Researcher: The target is the ATP-dependent Clp protease adapter protein ClpS, from Pseudomonadota.

Target sequence: MSTSSQNDLLLAPSAQKSDVAQPDLFEVVLHNDDYTTMDFVIEVICRFFYQTAEVAEKLMLKVHFEGSAVVGIFPRDIAETKARQVIAYAREKGHPLMCSIRPQ

Starting minibinder sequence: GKVTLSDKKGFIIEVEGETFPISKFSKKKKKELKRVMKSILQKLPDLNLKRKKDGSIEFEFSEKDAKELKKLLKRLEKQ

This is the structural model for those sequences.
Amino acid sequence: MSTSSQNDLLLAPSAQKSDVAQPDLFEVVLHNDDYTTMDFVIEVICRFFYQTAEVAEKLMLKVHFEGSAVVGIFPRDIAETKARQVIAYAREKGHPLMCSIRPQ
Amino acid sequence: GKVTLSDKKGFIIEVEGETFPISKFSKKKKKELKRVMKSILQKLPDLNLKRKKDGSIEFEFSEKDAKELKKLLKRLEKQ
Repeated sequence: MSTSSQNDLLLAPSAQKSDVAQPDLFEVVLHNDDYTTMDFVIEVICRFFYQTAEVAEKLMLKVHFEGSAVVGIFPRDIAETKARQVIAYAREKGHPLMCSIRPQ
Repeated sequence: GKVTLSDKKGFIIEVEGETFPISKFSKKKKKELKRVMKSILQKLPDLNLKRKKDGSIEFEFSEKDAKELKKLLKRLEKQ
């Protein structure tokens, strides 16, 4: 069964010119909750978004006191992967931490 | 003035030695606290943070900001 012919667009590569190579960027956002610990939020930020401990501490405070914070900016596929990894890691460690993406 | 945040035994804010357990504050009280904390933290762009071994975070606030925070916490605690 060859359904790939009707779905040629599923595998079509993006045409990209060097002077217009600006992928759409997505913000990865961490969201506050009443149960995830400060240490775990800091760990997530360092581990998945490669921030220094000092930056991660400041971002964690923003998550806690402002409700959410942007922790990284990536092309869509990478941002989606990061968000999924964070959620999976959080659930593995017993935290309800939520992570989403949105267009910049 | 020294302000310490910890979450090992519920969320606690300590201001100059006085502790305030805030995990049981209502949503409205937490929103008011967050608004004041956001205002203070945004005025300290070069925040002097010290992360302690127990995972708590210690800051140095101005005397005025520490007094304002303590006054707010005492009021919210009594409501």

Modeller: All structures here are predicted, and every binding outcome is computed from their interfaces rather than measured.

Researcher: The first variant carries F11→Y and M37→L. Binder F11, in a loop, touches target M38 and H64, while binder M37, in helix 1, rests against target F65. Is this a worse binder than the starting design?

Modeller: Yes, it is predicted to bind far worse. It has no reliable placement on the target, so I cannot describe new contacts or say which mutation is responsible. The starting design remains the running best.

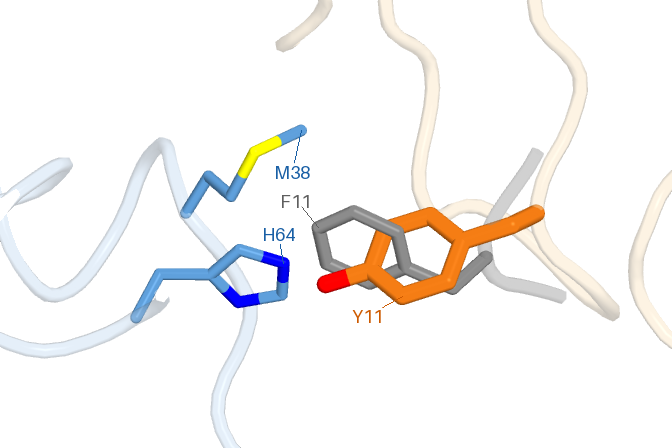
Binder F11→Y, with the old side chain in gray, the new one in orange, and target M38 and H64 in blue. Here and below, any dashes link polar atoms that lie close in one sampled model; the text follows the consensus of the predictions, so the two can differ.

Researcher: Binder T4, in strand 1, has no stable contact with the target. True or false: T4→I would favor binding.

Modeller: False; predicted binding is about the same, and the mutation is not kept. Isoleucine makes no stable contact either, although binder R51 now packs against target D39, and binder I57 against target M60.

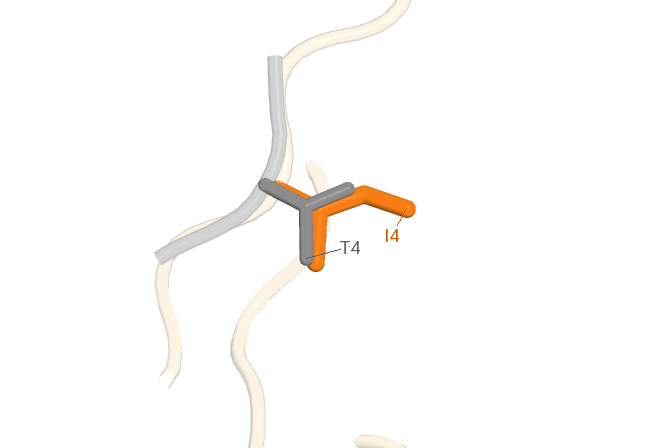
Binder T4→I, with no target residue close enough to draw.

Researcher: Binder K74, in helix 2, also lacks a steady target partner. Is K74→R an improvement or a regression?

Modeller: Neither; it is predicted to perform on par and is set aside. Arginine keeps the positive charge and stays out of the interface, which probably explains the tolerance.

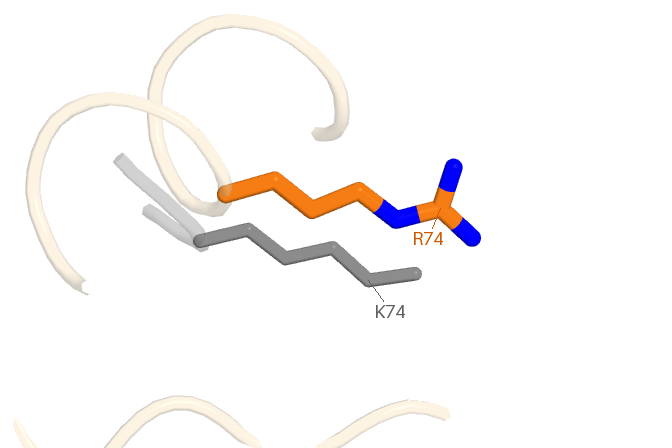
Binder K74→R, with no target residue near enough to show.

Researcher: Binder loop residue D7 touches target T37 and M38 and hydrogen-bonds to the M38 backbone. Binder I57, in strand 5, grazes target I42 and M60. Which binds more strongly, the running best or D7→E with I57→F?

Modeller: They look equivalent in the predictions, so the running best stays. Glutamate preserves the aspartate's interactions, and phenylalanine reaches target M38, I42, E57 and M60. However, binder L5 loses target M38 and binder R51 loses target I42, so the larger ring may simply redistribute the packing.

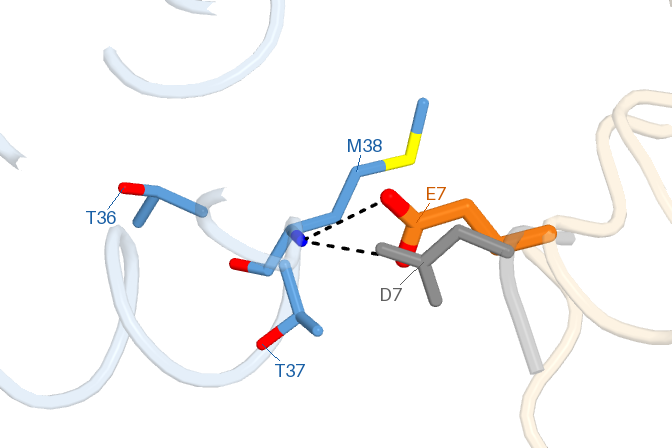
Binder D7→E beside target T36, T37 and M38.

Researcher: Binder loop residue L49 lies against target E57, and binder G55, in strand 5, brushes target M38 and D39. Is binding worse after L49→T and G55→N?

Modeller: Yes, it is predicted to be worse, and both are dropped. Threonine hydrogen-bonds to target E57 and touches target K58, while asparagine only skims target D39. New contacts elsewhere include a salt bridge from binder R51 to target E57, but binder D7, K34 and R51 lose their packing on target T37, F65 and I42, respectively. The polar gains may not repay those losses.

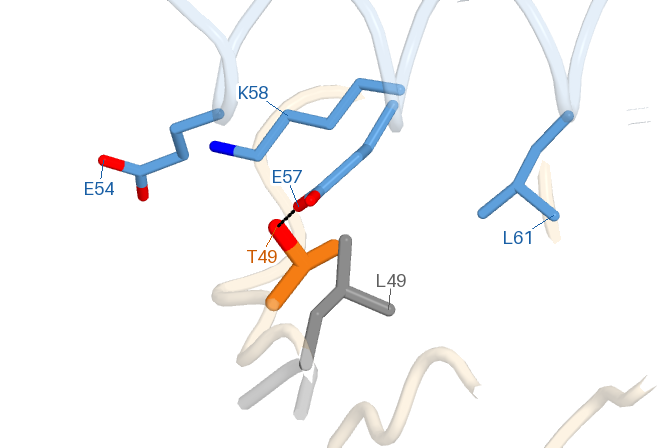
Binder L49→T beside target E54, E57, K58 and L61.

Researcher: Binder L33 and S39 sit in helix 1, neither in steady contact with the target. True or false: L33→Y with S39→K would favor binding.

Modeller: True, and the predicted gain is large, making this the running best. Binder Y33 packs against target F65, while binder K39 finds no stable partner. Binder K34 also gains a hydrogen bond to the backbone of target H64, and binder I57 settles against target M60. Aromatic packing on target F65 is a plausible cause, although the two mutations are not tested separately.

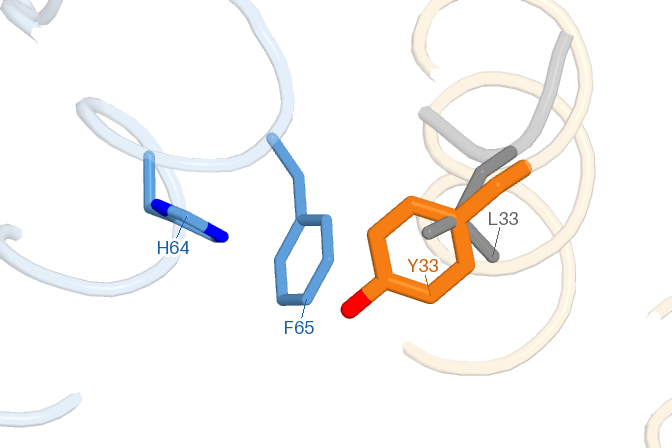
Binder L33→Y beside target H64 and F65.

Researcher: Binder F11 touches target M38 and H64, and binder K34, in helix 1, has that new hydrogen bond and rests on target F65. Is F11→I with K34→T an improvement or a regression?

Modeller: A predicted regression, so neither is kept. Isoleucine retains only target H64, and threonine only target F65. The shorter side chains may cover this patch less well, and the lost positive charge could matter too, but their effects cannot be separated.

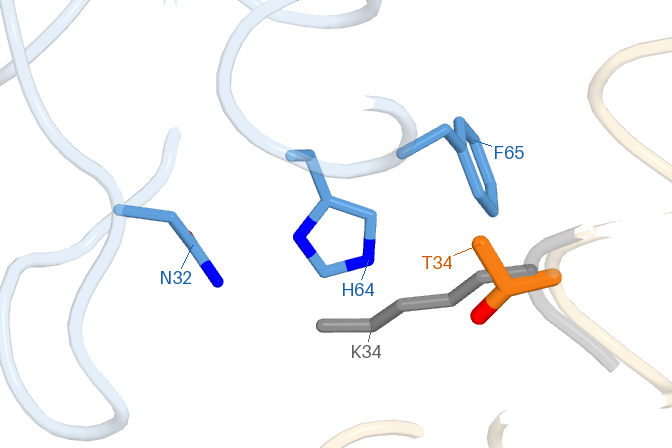
Binder K34→T beside target N32, H64 and F65.

Researcher: Binder E14, in strand 2, and N48, in a loop, have no regular target contacts. How does E14→K with N48→E rank against the running best?

Modeller: Their predicted binding is equivalent, and the running best stands. Neither new side chain engages the target, which may be why the charge changes are tolerated. Target K58 gains a hydrogen bond from the binder L47 backbone and packing from binder L49, without evident benefit.

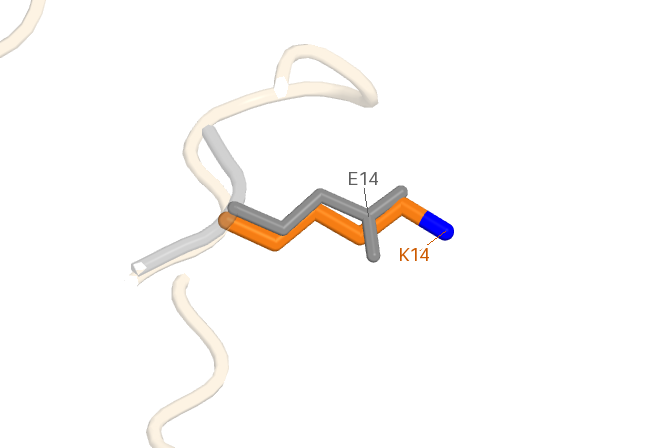
Binder E14→K, with no target residue within drawing range.

Researcher: Next come F11→P and I22→V, both in binder loops. F11 lies against target M38 and H64, whereas I22 has no stable target contact. Does this variant bind worse?

Modeller: Yes, modelled binding is weaker, and it is discarded. Proline touches target H64 but not M38, and valine stays off the interface. Binder D7 also loses its packing on target T37, and binder I57 on target M60. Like isoleucine, proline lacks the aromatic ring's reach, and it may also reshape the loop, though I22→V could contribute.

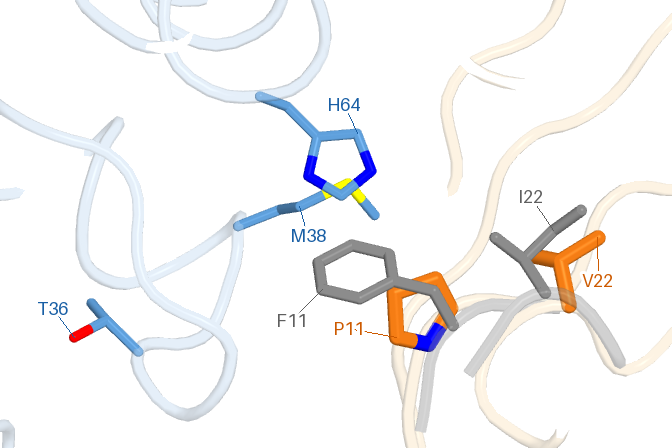
Binder F11→P and I22→V, shown with target T36, M38 and H64.

Researcher: Binder Q42, in helix 1, only grazes target E66. True or false: Q42→F would favor binding.

Modeller: False; computed binding is essentially unaffected, so glutamine stays. The ring lies against target L61, K62 and E66. Binder R51 gains a salt bridge to target E57, and binder I57 shifts from target M60 to M38. Covering more surface does not necessarily improve the prediction.

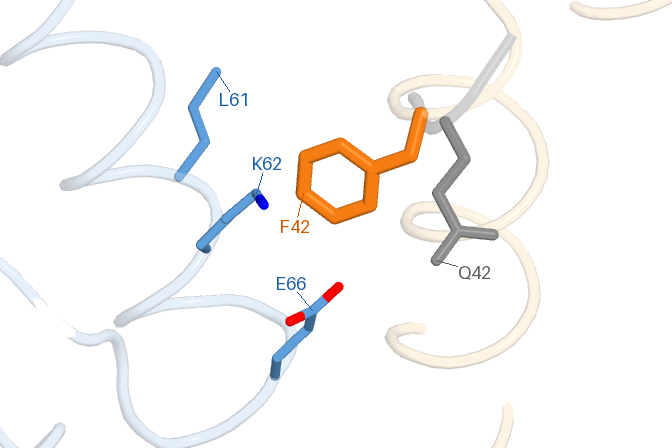
Binder Q42→F beside target L61, K62 and E66.

Researcher: Binder M37 rests against target F65. Is M37→L on its own an improvement or a regression?

Modeller: A large predicted regression, so methionine stays. Leucine still touches target F65, and the contacts do not explain the drop. Perhaps flexible, unbranched methionine fits against the ring in a way that branched leucine cannot. This mutation may also account for much of the first variant's loss.

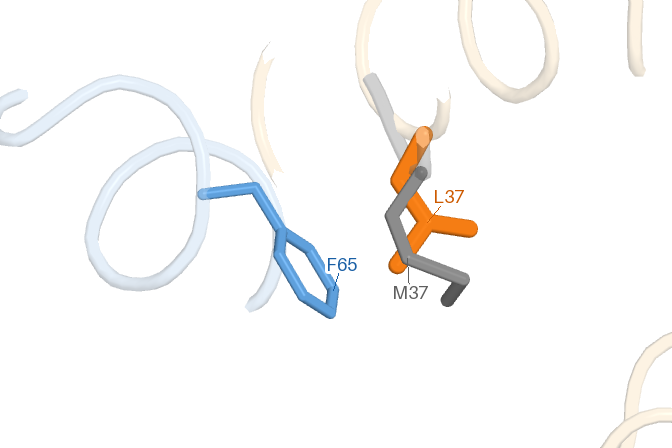
Binder M37→L beside target F65.

Researcher: Binder K34 hydrogen-bonds to the target H64 backbone and touches target F65, while binder loop residue D46 has no steady partner. Which binds more strongly, K34→E with D46→Y or the running best?

Modeller: The running best is predicted to, and it is retained. Glutamate keeps target F65 but loses the hydrogen bond, and the new tyrosine makes no stable contact. Binder L5 and Y33 gain contacts with target H64, and binder F11 with target D34, but binder R51 and I57 lose packing. A negative charge may be unwelcome near target E66, although D46→Y could share the blame.

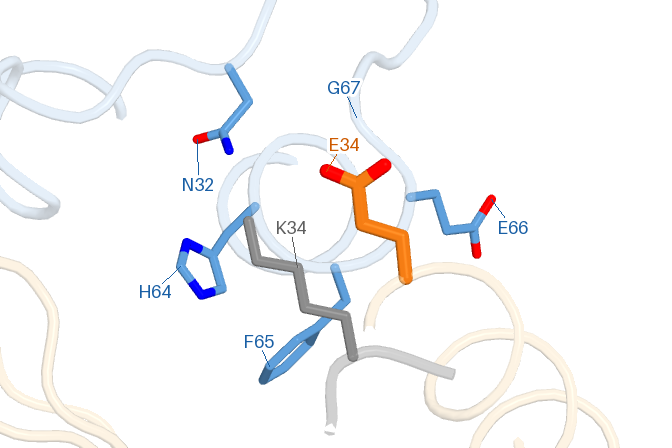
Binder K34→E beside target N32, H64, F65, E66 and G67.

Researcher: Binder Y33 lies against target F65. Is the binder worse after Y33→F?

Modeller: No, it is expected to bind about the same, and tyrosine stays. Phenylalanine still meets target F65, suggesting that the hydroxyl is dispensable. Binder K34 trades its hydrogen bond to target H64 for packing, binder F11 loses target M38, and binder L47 and L49 pick up target K58. Those lost contacts alone may therefore not explain the earlier setbacks at binder positions 11 and 34.

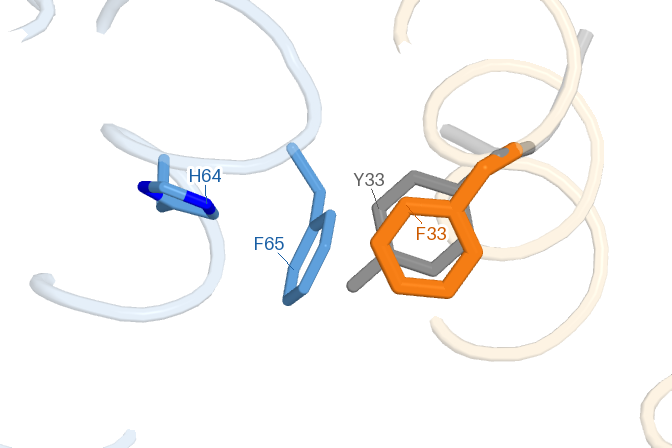
Binder Y33→F beside target H64 and F65.

Researcher: Binder T4 still has no stable target contact. True or false: T4→I would favor binding in the current running best.

Modeller: True; predicted binding improves, and this becomes the running best. Isoleucine makes no steady target contact, so the interface offers no explanation. It suits strands and might support the binder's fold. Since the same mutation is neutral in the starting design, the gain could depend on the surrounding sequence or reflect variation between predictions.

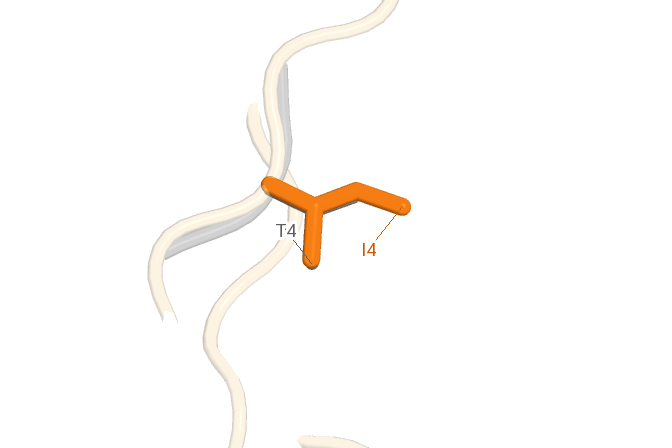
Binder T4→I, with no target residue close enough to appear.

Researcher: Binder R51, in strand 4, forms a salt bridge with target D39 and lies against target I42 and E57. Is R51→Y an improvement or a regression?

Modeller: A large regression in predicted binding, so arginine stays. The complex is too uncertain to assign new contacts. Tyrosine cannot form the salt bridge, and I infer that this acidic patch favors a long, positively charged side chain.

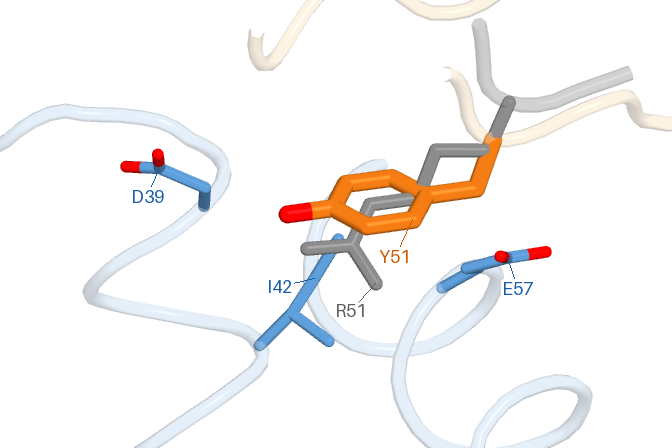
Binder R51→Y with target D39, I42 and E57.

Researcher: Binder K29, in helix 1, and L44, in a loop, make no consistent target contacts. How does K29→Q with L44→E rank against the running best?

Modeller: They look equivalent in modelled binding, and neither mutation is adopted. Both new residues remain outside the interface, probably leaving room for these changes in charge.

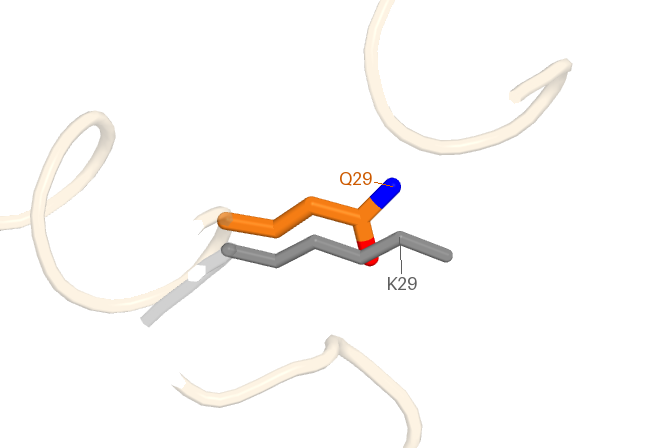
Binder K29→Q, with no target residue near enough to draw.

Researcher: Binder K52, in strand 4, has no steady target partner. Is binding worse after K52→H?

Modeller: No, it is predicted to be about the same, and lysine stays. Histidine makes no stable contact either, and binder I57 loses target M60 at no apparent cost. Unlike its neighbor R51, this binder position seems not to need a full positive charge.

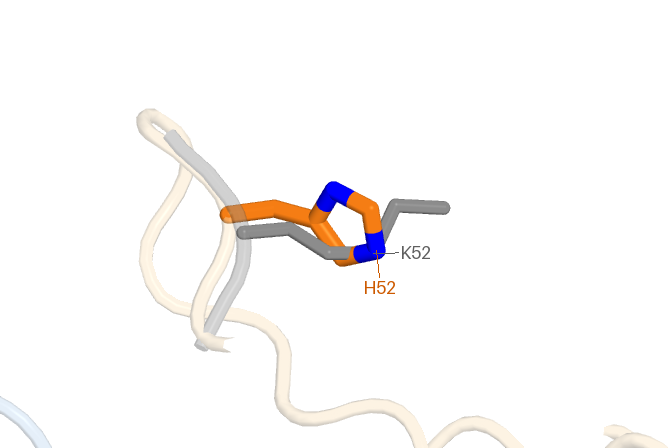
Binder K52→H, with no target residue close enough to show.

Researcher: Which design is best overall?

Modeller: The one carrying T4→I, L33→Y and S39→K. It is predicted to bind far better than the starting design, and its interface is modelled with confidence.

Final sequence: GKVILSDKKGFIIEVEGETFPISKFSKKKKKEYKRVMKKILQKLPDLNLKRKKDGSIEFEFSEKDAKELKKLLKRLEKQ

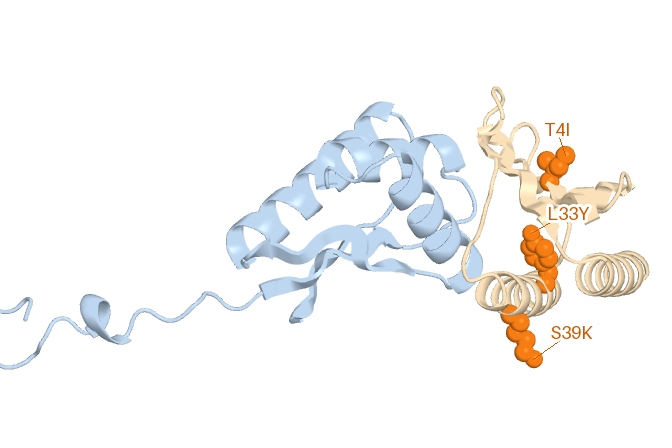
The final complex, with the target in pale blue, the binder in pale orange, and side chains that differ from the start as orange spheres.

Researcher: What does this target want from a binder?

Modeller: The predictions favor surrounding target F65 with binder L5, Y33, K34, M37 and L41. Binder position 33 accepts either tyrosine or phenylalanine, while position 37 strongly prefers methionine to leucine. They also favor arginine at binder position 51, facing target D39. Phenylalanine at binder position 11 and lysine at 34, both beside target H64, look worth preserving, though that evidence comes from paired mutations.

Binder position 7 reaches the target M38 backbone with either aspartate or glutamate, and position 57 accommodates hydrophobic isoleucine or phenylalanine. Binder K30, K38 and F59 meet target D34, E66 and L61, respectively, but like L5 and L41 they are untested.

The predictions argue most clearly against M37→L and R51→Y, and more tentatively against shrinking binder F11, replacing binder K34 with threonine or glutamate, or combining L49→T with G55→N. Most mutations away from the interface make little difference, and extra contacts alone do not guarantee stronger predicted binding.